# Fv variants against a guinea pig Ras-GEF domain protein

The target was an N-terminal Ras-GEF domain-containing protein from Cavia porcellus, possibly a single domain of it. Its site was a largely acidic surface of helices and loops, with a small hydrophobic patch.

Target sequence: MFSCCFPKREGSGHKSWWREGVIRRLRADMLKELVDNLVPAHLRRDPFFVPAFLAIYRRFATTRQVLDLLFLRYQSFLPDSEEDEQNKSALSSILETWLLQYPGDFCQHPDMDNLKQIVAYAFLNLSDSDIILQACRLWAQ

Starting antibody Fv: VH: QVQLVQSGAEVKKPGASVKVSCKAFGYIFMFRRIHWVRQAPGQGLEWVGWIDPIKGQTNYAQKFQGRVTMTRDTSISTAYMELSRLRSDDTAVYYCARKKKHTFGTDIWGQGTMVTVSS VL: DIQMTQSPSSVSASVGDRVTIACRASESVKTYLNWYQQRPGKAPQLLIYAADKLESGVPSRFSGSGSGTDFTLTINSLQPEDFATYYCQQSNKSPHTFGGGTKLEIK

All structures were modelled, and each effect on binding came from a calculation on the interface rather than from an experiment. Numbering runs sequentially along each chain. Binder residues are marked VH or VL, and unmarked residues belong to the target.

The site spanned the P79–S81 loop, the following helix bearing E82, E83 and E85, and a second stretch from F123 to I132.

## The VL contacts with D80 and E82

VL Y32R replaced a CDR-L1 tyrosine that lay against E82 and Q86. Computed binding went down relative to the starting design. No reliable pose emerged, but the result suggested that a positive charge could not stand in for the ring, even beside acidic residues.

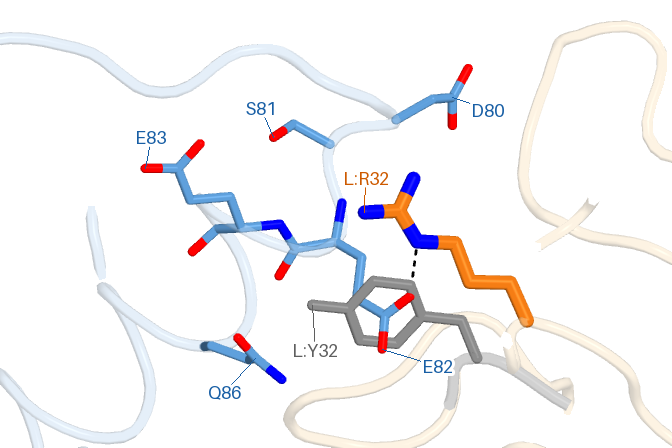
VL Y32R near D80, E82, E83 and Q86, with the old side chain in gray, the new one in orange and target residues in blue. Dashes in these pictures mark polar contacts in a single prediction; some don't hold up in repeat predictions, and the text doesn't count them.

VL H96F changed a CDR-L3 histidine that hydrogen-bonded to D80. The mutation was predicted to impair binding. The pose was uncertain, although a phenyl ring plainly has no donor to offer that carboxylate.

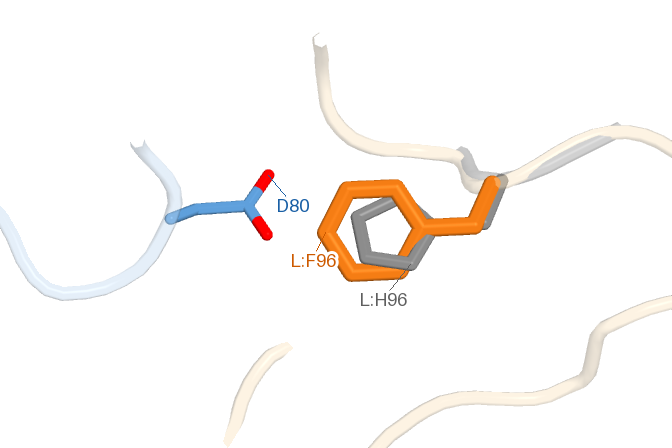
VL H96F beside D80, with the variant laid onto the earlier design's pose.

## CDR-H3 and its neighbours around S89 and D128

VH H102Y was combined with VL S91G. The CDR-H3 histidine had touched S89 and bonded through its backbone to D128, while the CDR-L3 serine had hydrogen-bonded to E82. The modelled interface deteriorated, and the starting design remained the current lead. There was no dependable structure, and the two mutations could not be judged separately.

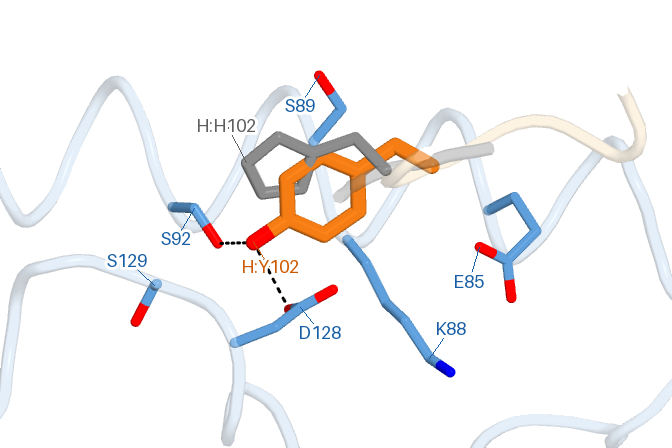
VH H102Y among K88, S89, S92 and D128.

VH H102F altered the same histidine beside S89 and D128, this time alone. Computed binding went up sharply, and the variant became the current lead. The phenylalanine rested against K88, S89, S92, D128 and S129, with backbone hydrogen bonds to Q86 and D128, and VL Y32 gained a hydrogen bond to E83. A nonpolar ring probably filled the space between helix and loop better than histidine had.

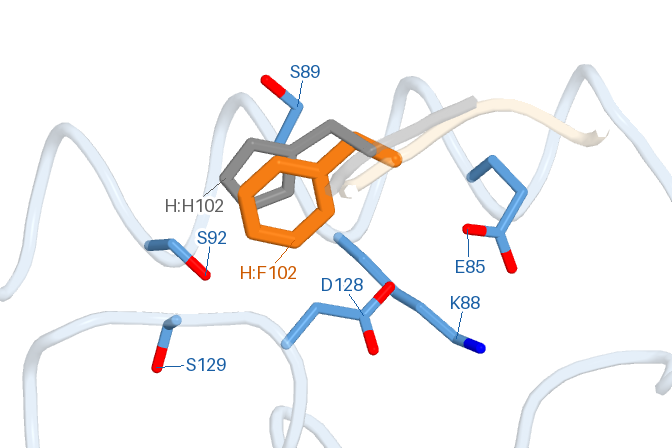
VH H102F among K88, S89, S92, D128 and S129.

VH K99H and VH F102N together replaced the CDR-H3 lysine that formed salt bridges with E85 and D128 and the newly placed ring by S89. The pair was predicted to impair binding severely. The Fv could not be placed with confidence; lost charge pairing and lost ring packing were both plausible causes.

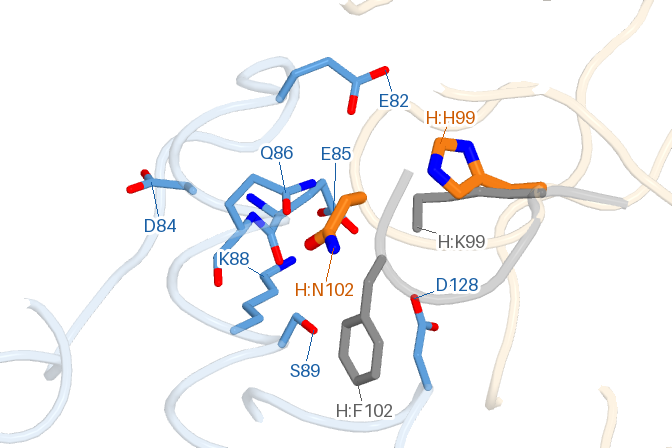
VH F102N and VH K99H near E85, K88, S89 and D128, superimposed on the earlier pose.

VH F31T, which removed a CDR-H1 ring touching F123, S127 and I132, came with VH F102Y, which added a hydroxyl to the ring between S89 and S129. Computed binding fell. The threonine only grazed S127 and D128, while the tyrosine hydrogen-bonded to S92 but lost D128 and S129. Hydrogen bonds from VH W50 to D80 and VL Y32 to E83 also disappeared. Poorer packing at either position may have been responsible.

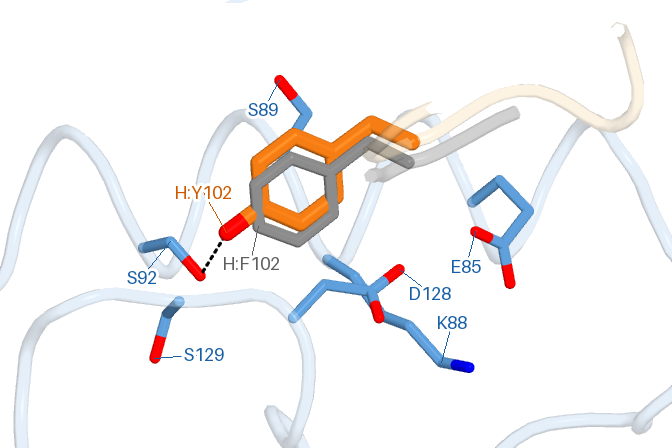
VH F102Y with K88, S89, S92 and S129.

## CDR-H1 at the P79 loop

VH R33M replaced an arginine that lay against P79 and hydrogen-bonded to its backbone, close to the like-charged K88. The modelled interface deteriorated greatly. Methionine hardly reached P79, and hydrogen bonds were lost from VH W50 to D80 and from VH T103 and VH F104 to E82. The arginine seemed to hold this loop in place for its neighbours.

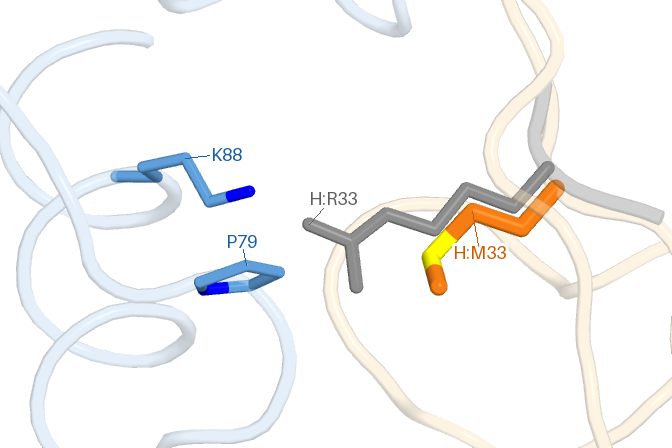
VH R33M beside P79 and K88.

VH R33E reversed the charge of that P79-binding arginine. Computed binding dropped steeply. No trustworthy pose was obtained. Glutamate cannot donate a hydrogen bond to a backbone carbonyl, and any attraction to K88 apparently failed to compensate.

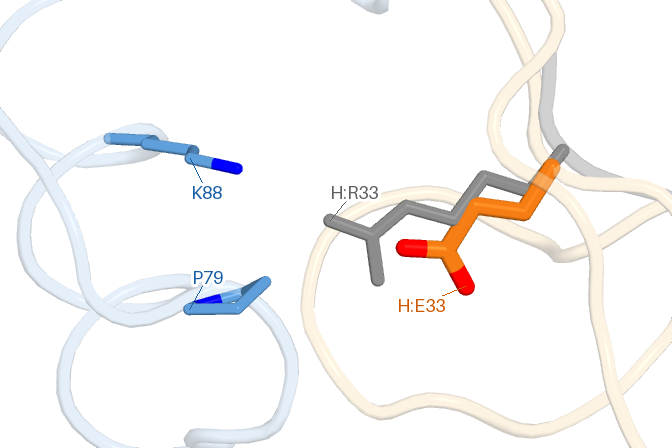
VH R33E near P79 and K88, overlaid on the earlier pose.

VH R33F was paired with VH N59Y in CDR-H2, changing the hydrogen-bond partners of P79 and D80, respectively. This was predicted to impair binding heavily. The geometry remained unresolved, though two aromatic rings may have been poor substitutes for well-aimed polar groups.

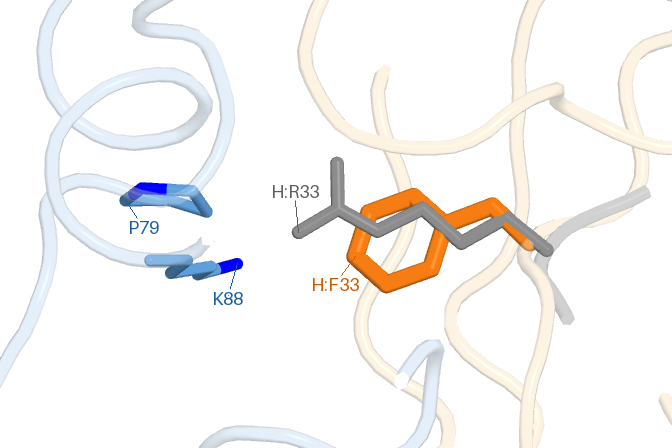
VH R33F near P79 and K88, placed on the earlier pose.

## VH and VL along P79 to E83

VH T103D and VL H96N replaced a CDR-H3 threonine hydrogen-bonded to E82 and the histidine bonded to D80. Computed binding went far down. The model gave no firm placement. Repulsion between the aspartate and E82 was a possible cause, but could not be separated from the VL mutation.

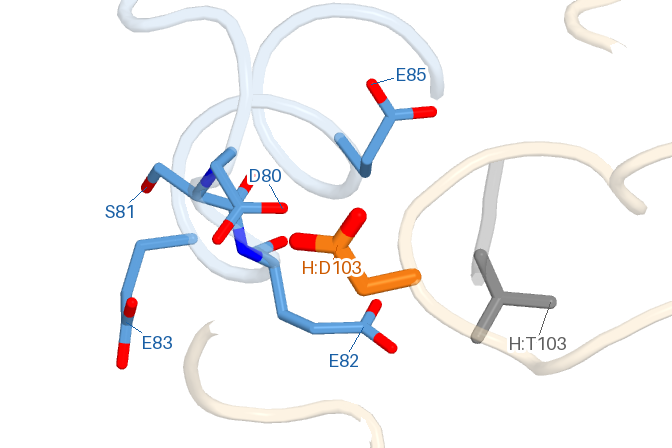
VH T103D near D80, E82 and E85, superimposed on the earlier pose.

VH Q57E put a charge on a CDR-H2 residue that touched P79. Computed binding was essentially unchanged, and the mutation was not kept. Glutamate preserved the contact, probably because of its similar shape. VH F31 lost its packing with F123 and VH F102 with D128, at no evident net cost.

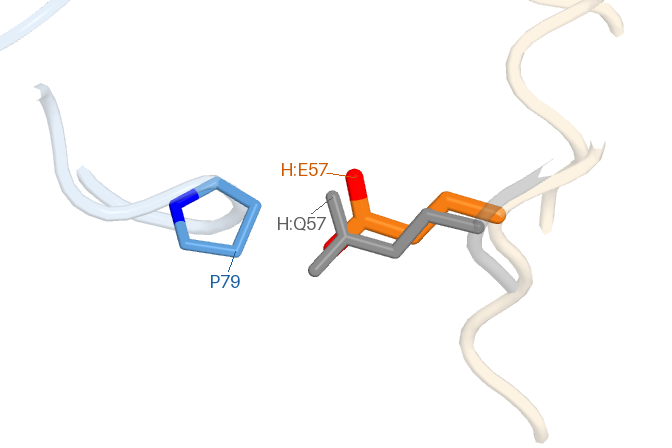
VH Q57E beside P79.

VH T103E, on its own, exchanged the threonine bonded to E82 for glutamate. The modelled interface deteriorated badly. No reliable contacts could be read, but a carboxylate in place of a hydroxyl donor would likely repel E82.

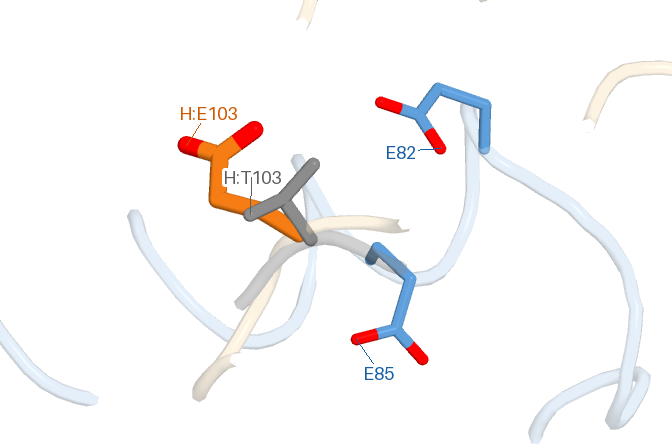
VH T103E with E82 and E85.

VL Y32S shortened the tyrosine that now lay over E82 and E83 and hydrogen-bonded to the latter. It was predicted to impair binding. Serine retained only the E82 contact. The VL K30 salt bridge to E83, the VL S91 bond to E82 and the VH Q57 contact with P79 were also lost, suggesting that the ring supported the surrounding interface.

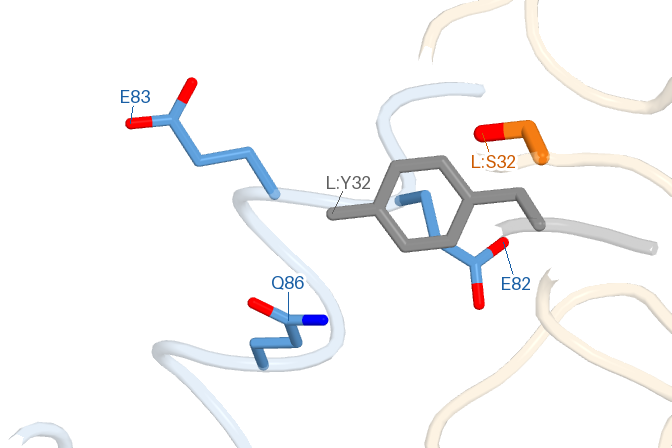
VL Y32S near E82, E83 and Q86.

VL S91T added a methyl group to the serine hydrogen-bonded to E82. Computed binding went up, making this variant the current lead. Threonine kept the bond and also pressed against E82, so the gain probably came from a closer fit around a retained hydroxyl.

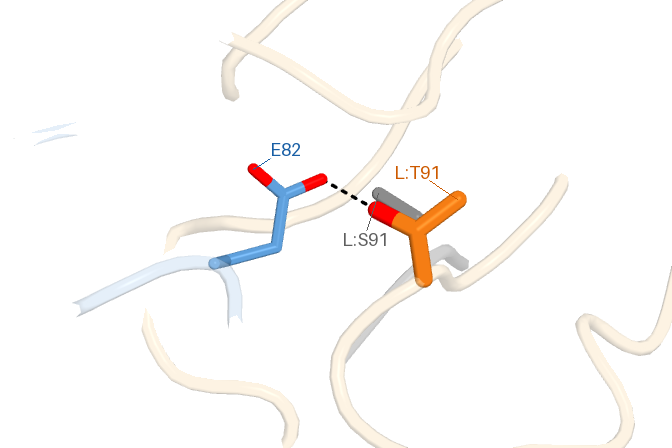
VL S91T beside E82.

VH G105A and VL S94T enlarged a CDR-H3 glycine with no steady target contact and a CDR-L3 serine that by then only brushed D80. The modelled interface improved, and both mutations entered the current lead. The threonine settled against D80, while the alanine made marginal contact with E82. Added packing or a stiffer CDR-H3 could have helped, but neither mutation was tested alone.

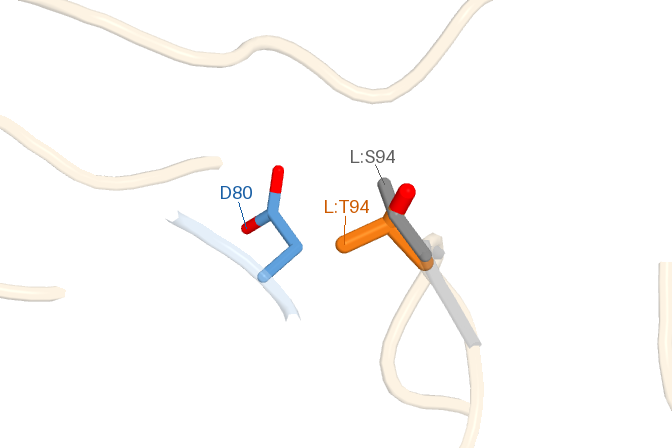
VL S94T beside D80.

## The S89 helix face and the VL edge

VH F102T replaced the ring contacting K88, S89, S92 and S129, and VL T94R replaced the threonine against D80. Together they were predicted to impair binding strongly. VH T102 reached only S89, while VL R94 formed a salt bridge with D80. VH W50 lost its packing with D80, although VH I54 gained packing with S127 and VH K99 with E85. The new contacts may have been too little to offset the missing ring, or the arginine may itself have crowded the loop.

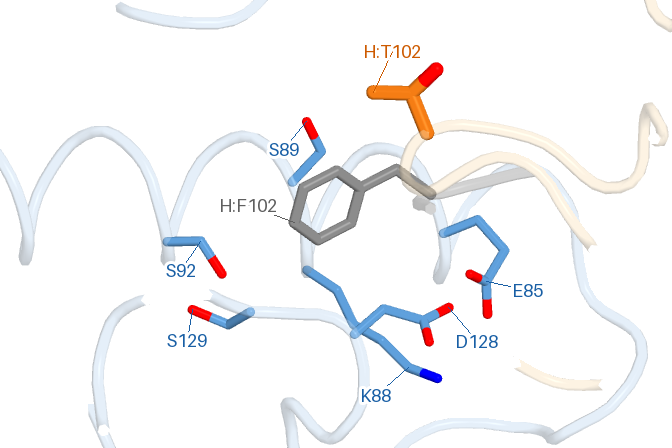
VH F102T among K88, S89, S92 and S129.

VH F102Y and VL Y32S changed that same CDR-H3 ring by S89 and the tyrosine covering E82 and E83. Computed binding declined, leaving the current lead in place. VH Y102 touched K88 and S89 and hydrogen-bonded to S92 and, through its backbone, Q86, but lost S129. VL S32 lost E83, while VH K101 gained a bond to the D128 backbone. Since VL Y32S had been unfavorable alone, the effect of VH F102Y remained unclear.

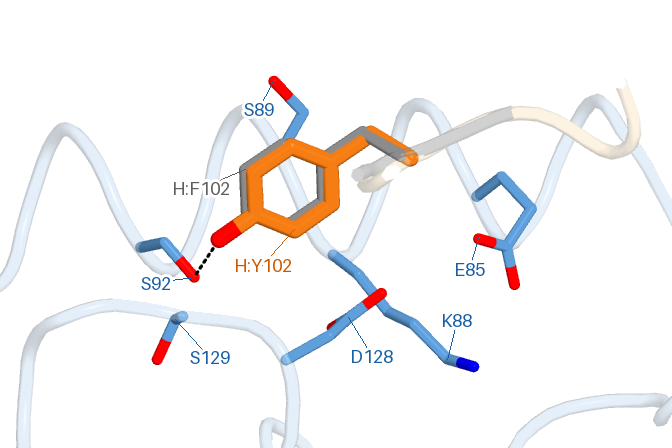
VH F102Y near E85, K88, S89, S92 and S129.

## The whole interface

The best design overall carried VH H102F, VH G105A, VL S91T and VL S94T. Its computed binding was far above that of the starting design, and its interface was predicted with confidence.

Final Fv: VH: QVQLVQSGAEVKKPGASVKVSCKAFGYIFMFRRIHWVRQAPGQGLEWVGWIDPIKGQTNYAQKFQGRVTMTRDTSISTAYMELSRLRSDDTAVYYCARKKKFTFATDIWGQGTMVTVSS VL: DIQMTQSPSSVSASVGDRVTIACRASESVKTYLNWYQQRPGKAPQLLIYAADKLESGVPSRFSGSGSGTDFTLTINSLQPEDFATYYCQQTNKTPHTFGGGTKLEIK

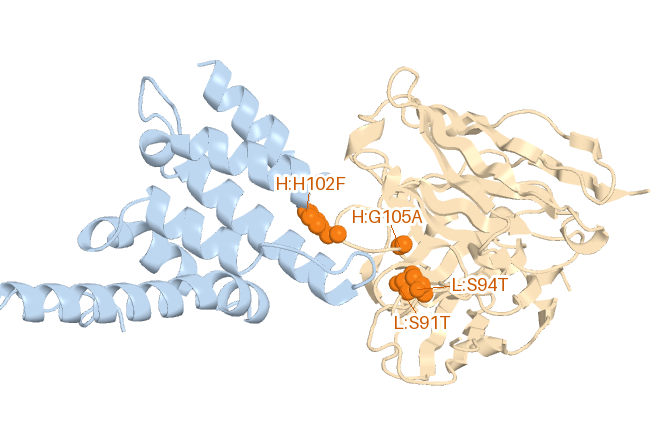
The final complex, with the target in pale blue, the binder in pale orange and side chains that differ from the start as orange spheres.

The predictions favored a binder that met this acidic site with hydrogen-bond donors, placed positive charges and aromatic packing. VH R33 held the P79 backbone, and VH W50 and VH N59 bonded to D80. Threonine hydroxyls at VH 103 and VL 91 suited E82. Lysines supplied the salt bridges: VH K99 to E85 and D128, VH K101 to D130, and VL K30 to E83.

For packing, the clearest preferences were phenylalanine at VH 102, against K88, S89, S92 and S129, and tyrosine at VL 32, over E82 and E83. VH F104 covered D80 to E82 and E85, while VH M30, VH F31 and VH I54 met the patch around F123 and I132. Alanine at VH 105 and threonine at VL 94 were favored as a pair.

The predictions argued against an acid at VH 103, replacing VH R33 or VL H96, and trading interface rings for small polar residues. Added positive charge was no shortcut, since both variants that introduced an arginine lowered computed binding.